Interviewer: The target is a 2Fe-2S ferredoxin-type domain-containing protein from Hyphomicrobiales.

Target sequence: MSSKAVVTPRAPDGASFEIYLAWSDCTLNVEANQTALQVLLEAGVAISPGCFTGGCGECATAYVEGDMIHKDSCLNAADRQRLFCPCVSRARTSIVIAE

Starting nanobody, numbered sequentially along the chain: QVQLVESGGGLVQAGDSLRLSCAASGRTDIAYKMAWFRQAPGKEREFVAAIDLKSGREYYADSVRGRFTISKDNAKNTVNLRMNSLKSEDTAIYYCAARPKRLTPRRSNSKKRQYWGQGTQVTVSS

Designer: All structures and binding effects here are computed, not measured.

Interviewer: What does the first trial, R57→K + Y59→F + A98→Y + R102→Y in the nanobody, do?

Designer: It is expected to reduce affinity sharply. In CDR2, R57 originally forms a salt bridge with target E65, and Y59 lies against target A22, V64 and A98. The variant has no reliable pose, so no single substitution can be blamed.

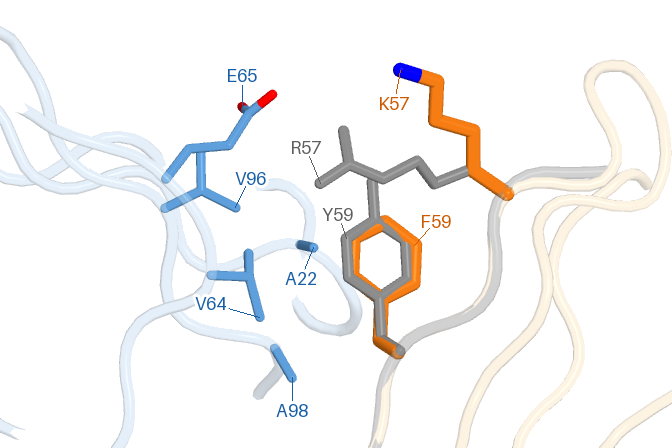
Y59→F and R57→K overlaid on the earlier pose near target A22, V64 and E65, with old side chains gray, new ones orange and target residues blue. The close-ups each come from a single predicted structure, whose polar contacts are dashed; a bond that most other predictions lack is treated as absent in the text.

Interviewer: And Y32→F + Y59→E?

Designer: The pair is predicted to be very harmful, and the binder cannot be placed with confidence. Y32 in CDR1 only grazes target D25. Glutamate at 59 would put a charge on a nonpolar patch, a plausible but unisolated cause.

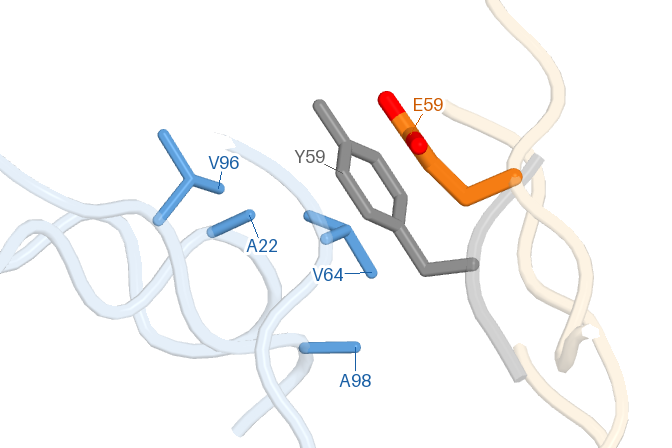
Y59→E beside target A22, V64, V96 and A98.

Interviewer: What about R107→N + K112→N in CDR3?

Designer: This is predicted to diminish binding greatly, leaving no dependable pose. R107 has no stable contact and K112 just brushes target S24, so the contacts don't explain it.

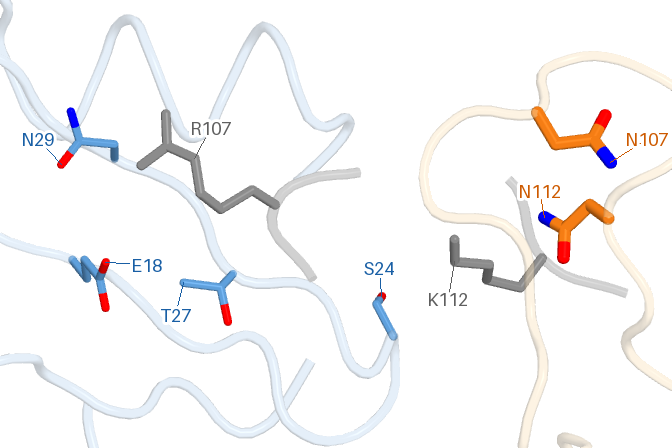
R107→N and K112→N overlaid on the earlier pose near target E18, S24 and T27.

Interviewer: How does K112→E fare?

Designer: It is predicted to be harmless, though no improvement. The faint touch on target S24 disappears, suggesting that this lysine contributes little.

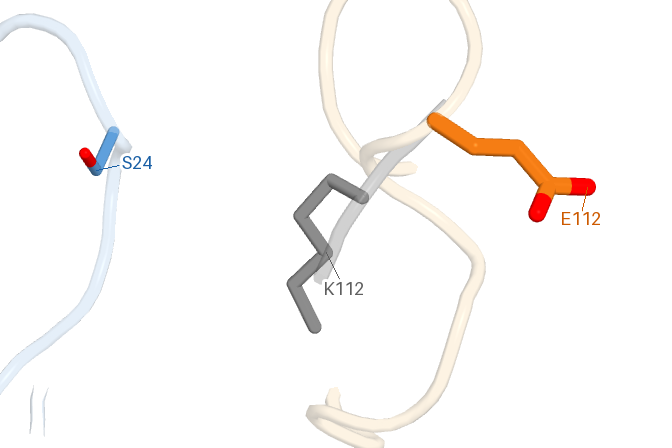
K112→E near target S24.

Interviewer: What happens with R99→P + Q114→P?

Designer: These CDR3 substitutions are expected to hurt badly. R99 rests on target W23 and S24 and hydrogen-bonds to the W23 backbone, while Q114 skims W23. Proline cannot donate that bond and may distort the loop; no convincing pose emerges.

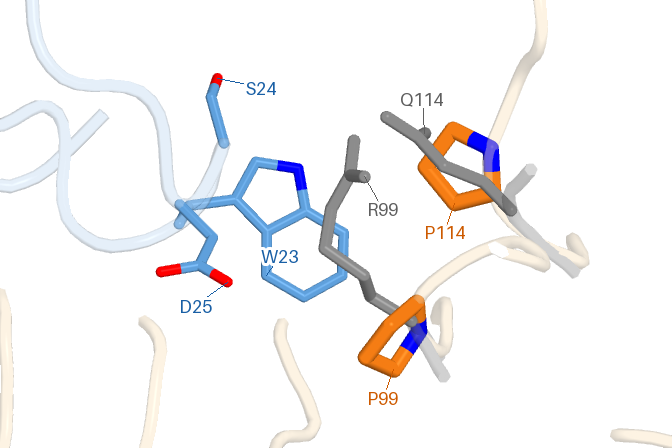
R99→P and Q114→P overlaid on the earlier pose near target W23 and S24.

Interviewer: And K112→R?

Designer: Affinity is expected to stay about the same. The arginine gains a hydrogen bond to the backbone of target S24, but binder R99 stops packing against that residue, so the changes may cancel.

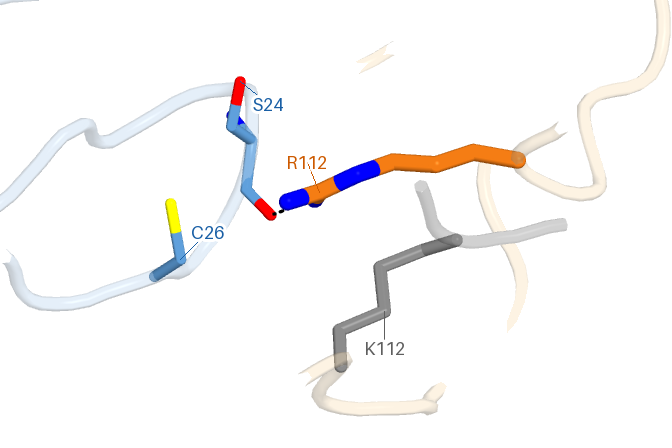
K112→R near target S24 and C26.

Interviewer: What does Q114→V do?

Designer: It is predicted to boost binding, making this the best design so far. Valine sits against target W23, which glutamine hardly reaches, and binder K33 gains contact with target D25. A compact nonpolar side chain probably suits the tryptophan ring better than an amide.

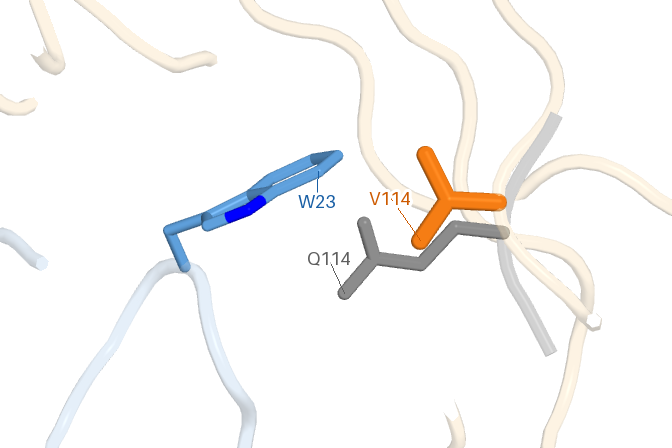
Q114→V beside target W23.

Interviewer: With V114 in place, what about A97→L + R107→P?

Designer: That variant is predicted to bind far more weakly and has no trustworthy pose. A97, at the base of CDR3, already touches target W23, so leucine may crowd it. Proline at 107 could also reshape the loop.

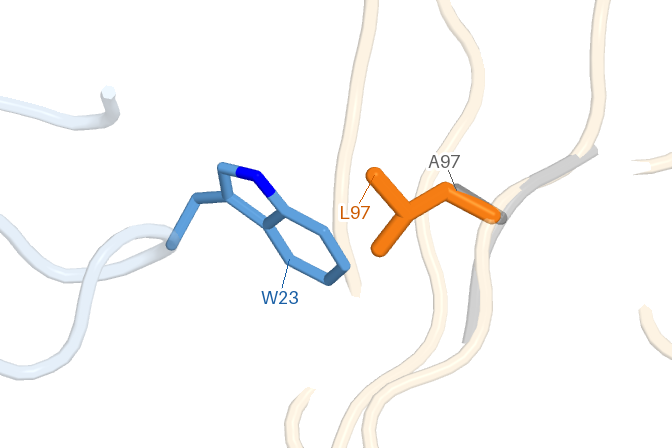
A97→L overlaid on the earlier pose beside target W23.

Interviewer: And K33→R in CDR1?

Designer: It is expected to reduce affinity substantially. Arginine keeps lysine's hydrogen bonds to target Y20 and the A22 backbone, and its salt bridge with D25. However, its packing shifts from D25 to A22, and binder A50 loses contact with target W23. The bulkier group may disturb the fit, though the contacts only partly explain the drop.

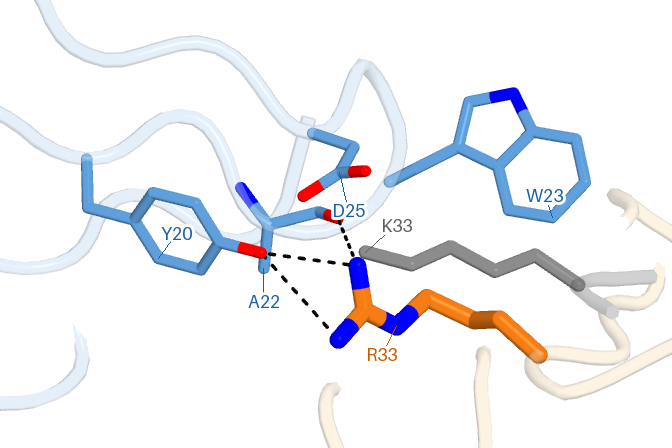
K33→R among target Y20, A22, W23 and D25.

Interviewer: What comes of Y32→R + R57→L + R99→S + R102→M?

Designer: A large loss of affinity is predicted, with no credible pose. In the best design so far, Y32 hydrogen-bonds to target D25, R57 pairs with target E65, and R99 bonds to the target's W23 backbone. Replacing several polar partners together may cost too much.

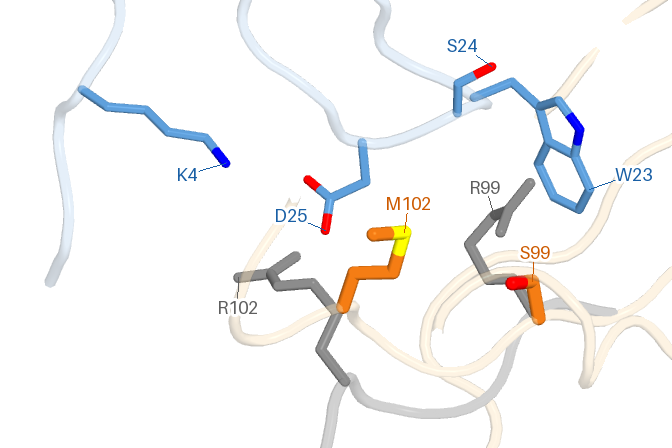
R99→S and R102→M overlaid on the earlier pose near target W23, S24 and D25.

Interviewer: How about E58→P + K112→E?

Designer: The combination is predicted to be helpful, and both substitutions carry forward. Neither position holds a steady target contact before or after, so the gain is unexplained. Proline might stiffen CDR2, but it is never tried alone.

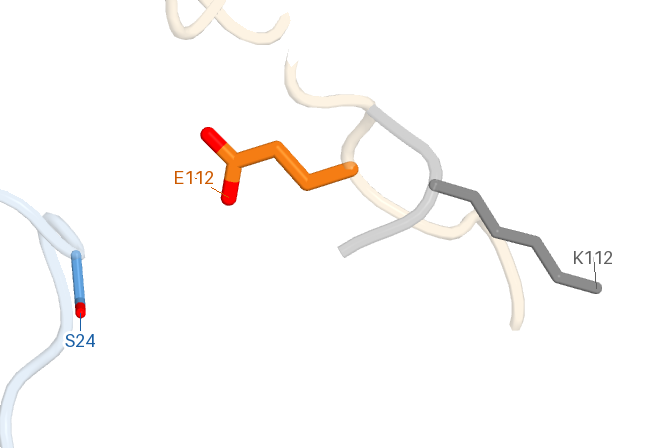
K112→E near target S24, with the old binder overlaid on the new pose.

Interviewer: Next is Y32→R + A50→V + R57→K + Y59→L.

Designer: This set is expected to enhance affinity and becomes the best design so far. In CDR2, V50 meets target W23 with a larger side chain, K57 preserves the salt bridge to target E65, and L59 covers target V64 and A98 while releasing A22 and V96. Position 32 leaves target D25, and R99 loses its bond to the W23 backbone.

Meanwhile, CDR3 engages further: R102 gains a backbone hydrogen bond to target D25 and contact with C26, and P105 makes a backbone-to-backbone bond with target T27. R57→K and Y32→R both appear in earlier unfavorable combinations, so those results cannot be read as verdicts on each substitution.

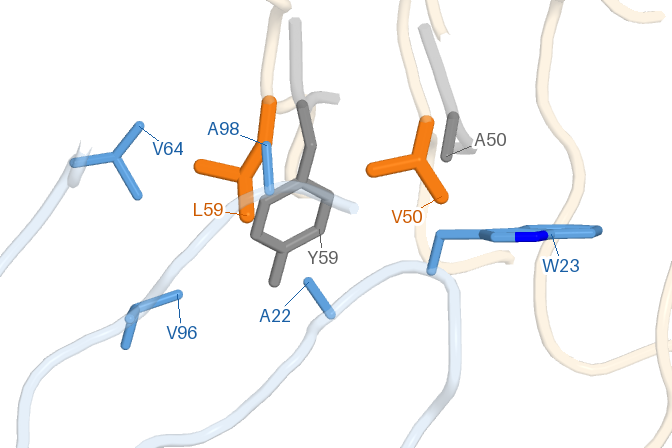
Y59→L and A50→V near target W23, V64 and A98.

Interviewer: What does the reversal V50→A show?

Designer: It is predicted to diminish binding markedly. Alanine scarcely reaches target W23. Although R99 regains its bond to the W23 backbone, binder K33 and R102 each lose a contact with target D25, and L59 slips from target V64 to A22. This isolates valine's value here, probably in filling space beside the tryptophan.

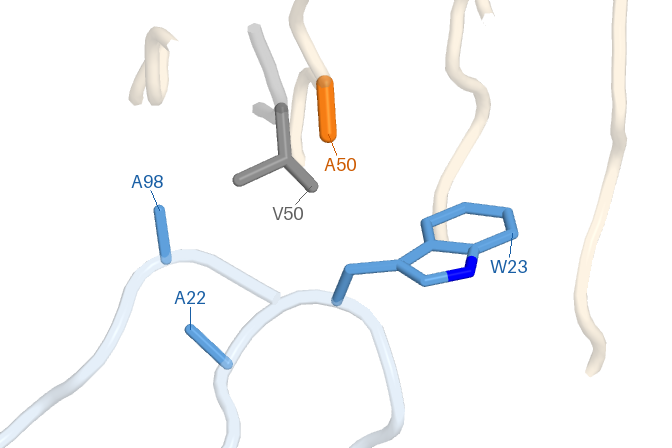
V50→A near target A22, W23 and A98.

Interviewer: And L59→I + A97→G + R102→Q + S108→L?

Designer: Together they are expected to hurt considerably. I59 keeps the same partners, and L108 extends from target A43 to L21 and G44. But G97 nearly loses target W23, and Q102 gives up arginine's hydrogen bonds to target S24 and D25 and its contact with C26. Those losses plausibly outweigh the added packing.

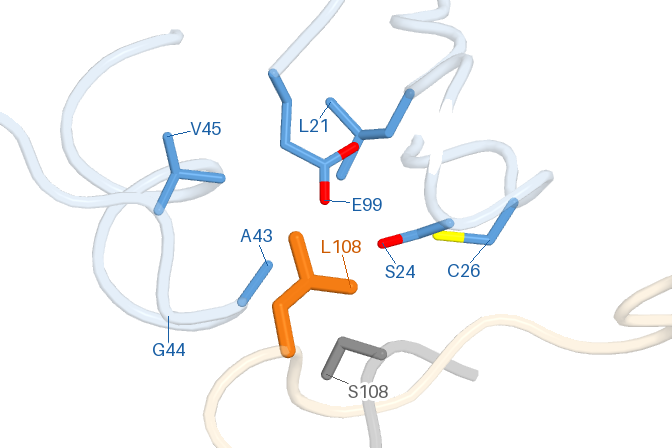
S108→L near target L21, A43 and G44, with the old binder overlaid on the new pose.

Interviewer: What about A97→V?

Designer: It is predicted to be harmless, without a gain, so alanine stays. Both side chains contact target W23, suggesting room for a little more bulk.

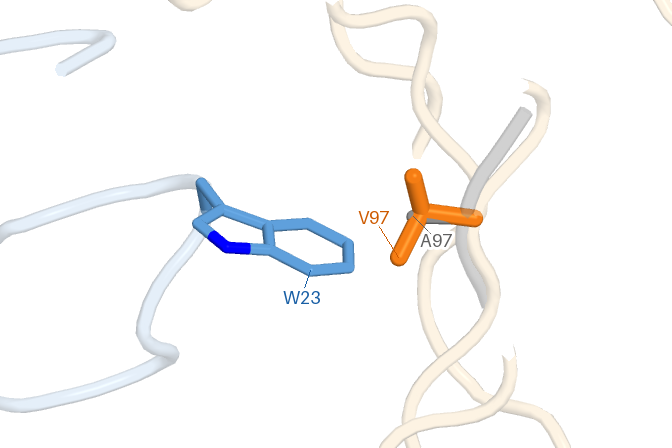
A97→V beside target W23.

Interviewer: How does A35→L + R99→M turn out?

Designer: The variant is predicted to bind much more weakly, and its pose is unresolved. A35 in CDR1 sits against target W23, where leucine may not fit. Methionine cannot reproduce R99's hydrogen bond, now to the backbone of target S24. Either could be responsible.

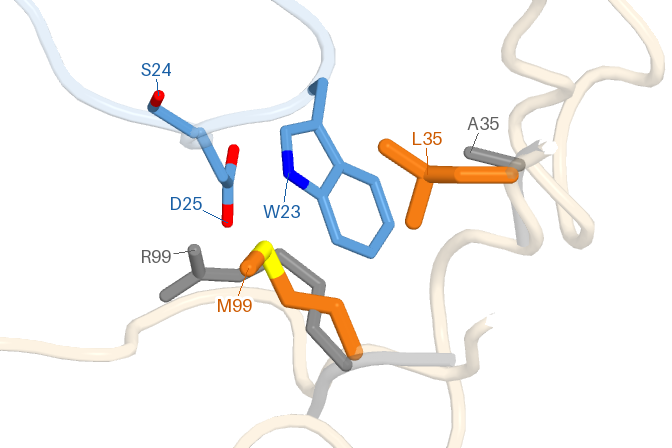
R99→M and A35→L overlaid on the earlier pose near target W23 and S24.

Interviewer: And M34→F in CDR1?

Designer: Predicted binding is essentially unchanged, and methionine remains. Both residues only graze target W23, consistent with this position usually pointing into the nanobody's core.

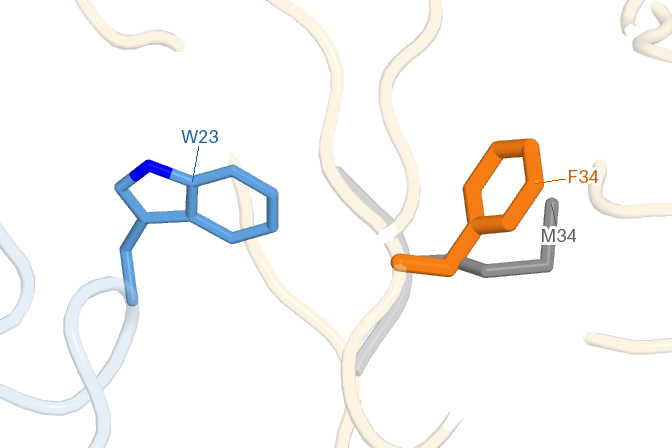
M34→F near target W23.

Interviewer: What does K57→P + L59→V do?

Designer: It is expected to reduce affinity strongly. V59 still touches target V64 and A98 and adds A22, but P57 abandons the salt bridge with target E65. That lost charge pair, or proline's constraint on CDR2, is a likely cause.

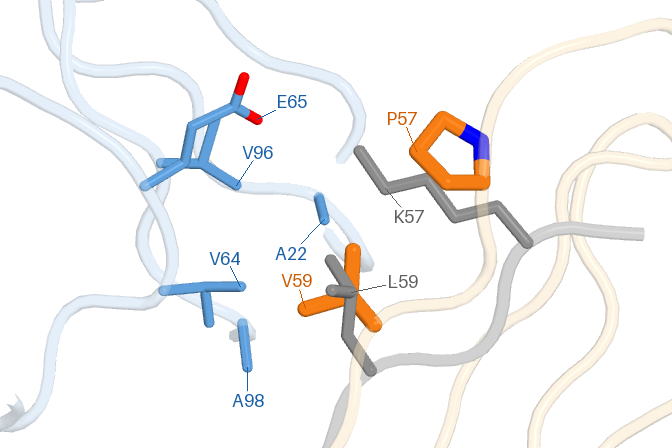
L59→V and K57→P near target A22, V64, E65 and A98.

Interviewer: Which design comes out best overall?

Designer: The one carrying Y32→R + A50→V + R57→K + E58→P + Y59→L + K112→E + Q114→V. It is predicted to bind far more tightly than the starting nanobody, with a confidently modelled interface.

Final sequence: QVQLVESGGGLVQAGDSLRLSCAASGRTDIARKMAWFRQAPGKEREFVAVIDLKSGKPLYADSVRGRFTISKDNAKNTVNLRMNSLKSEDTAIYYCAARPKRLTPRRSNSKERVYWGQGTQVTVSS

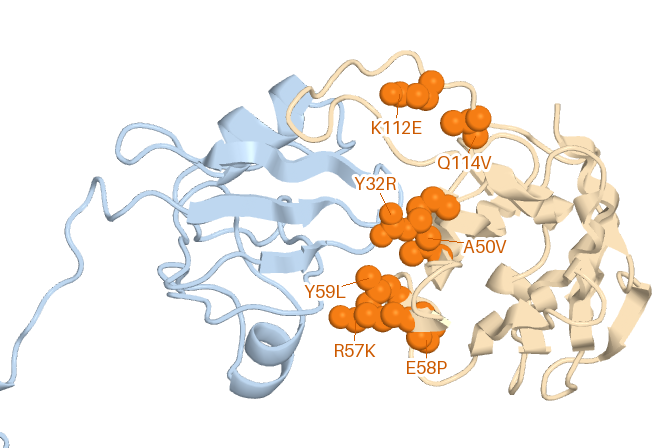
The final complex, with the target pale blue, the binder pale orange and side chains that differ from the start as orange spheres.

Interviewer: So what does this target want from a binder?

Designer: The predictions favor a snug nonpolar pocket around target W23, built from binder A35, framework F37 and F47, V50, A97 and V114. Valine at 50 and at 114 has the clearest individual support, while 97 accepts alanine or valine. Nearby, L59 supplies nonpolar cover for target V64 and A98.

Around that pocket, the predictions favor polar partners. Lysine at binder position 33 bonds to target Y20 and the A22 backbone, and arginines at 99 and 102 hold the target's backbone at S24 and D25. Salt bridges join binder K57 to target E65, binder D62 to target R82, and binder R106 to target E18.

They argue against arginine at 33 and alanine at 50. More tentatively, since the evidence comes from combinations, avoid leucine at 35 or 97, a negative charge at 59, and removing the positive side chain at 57, 99 or 102.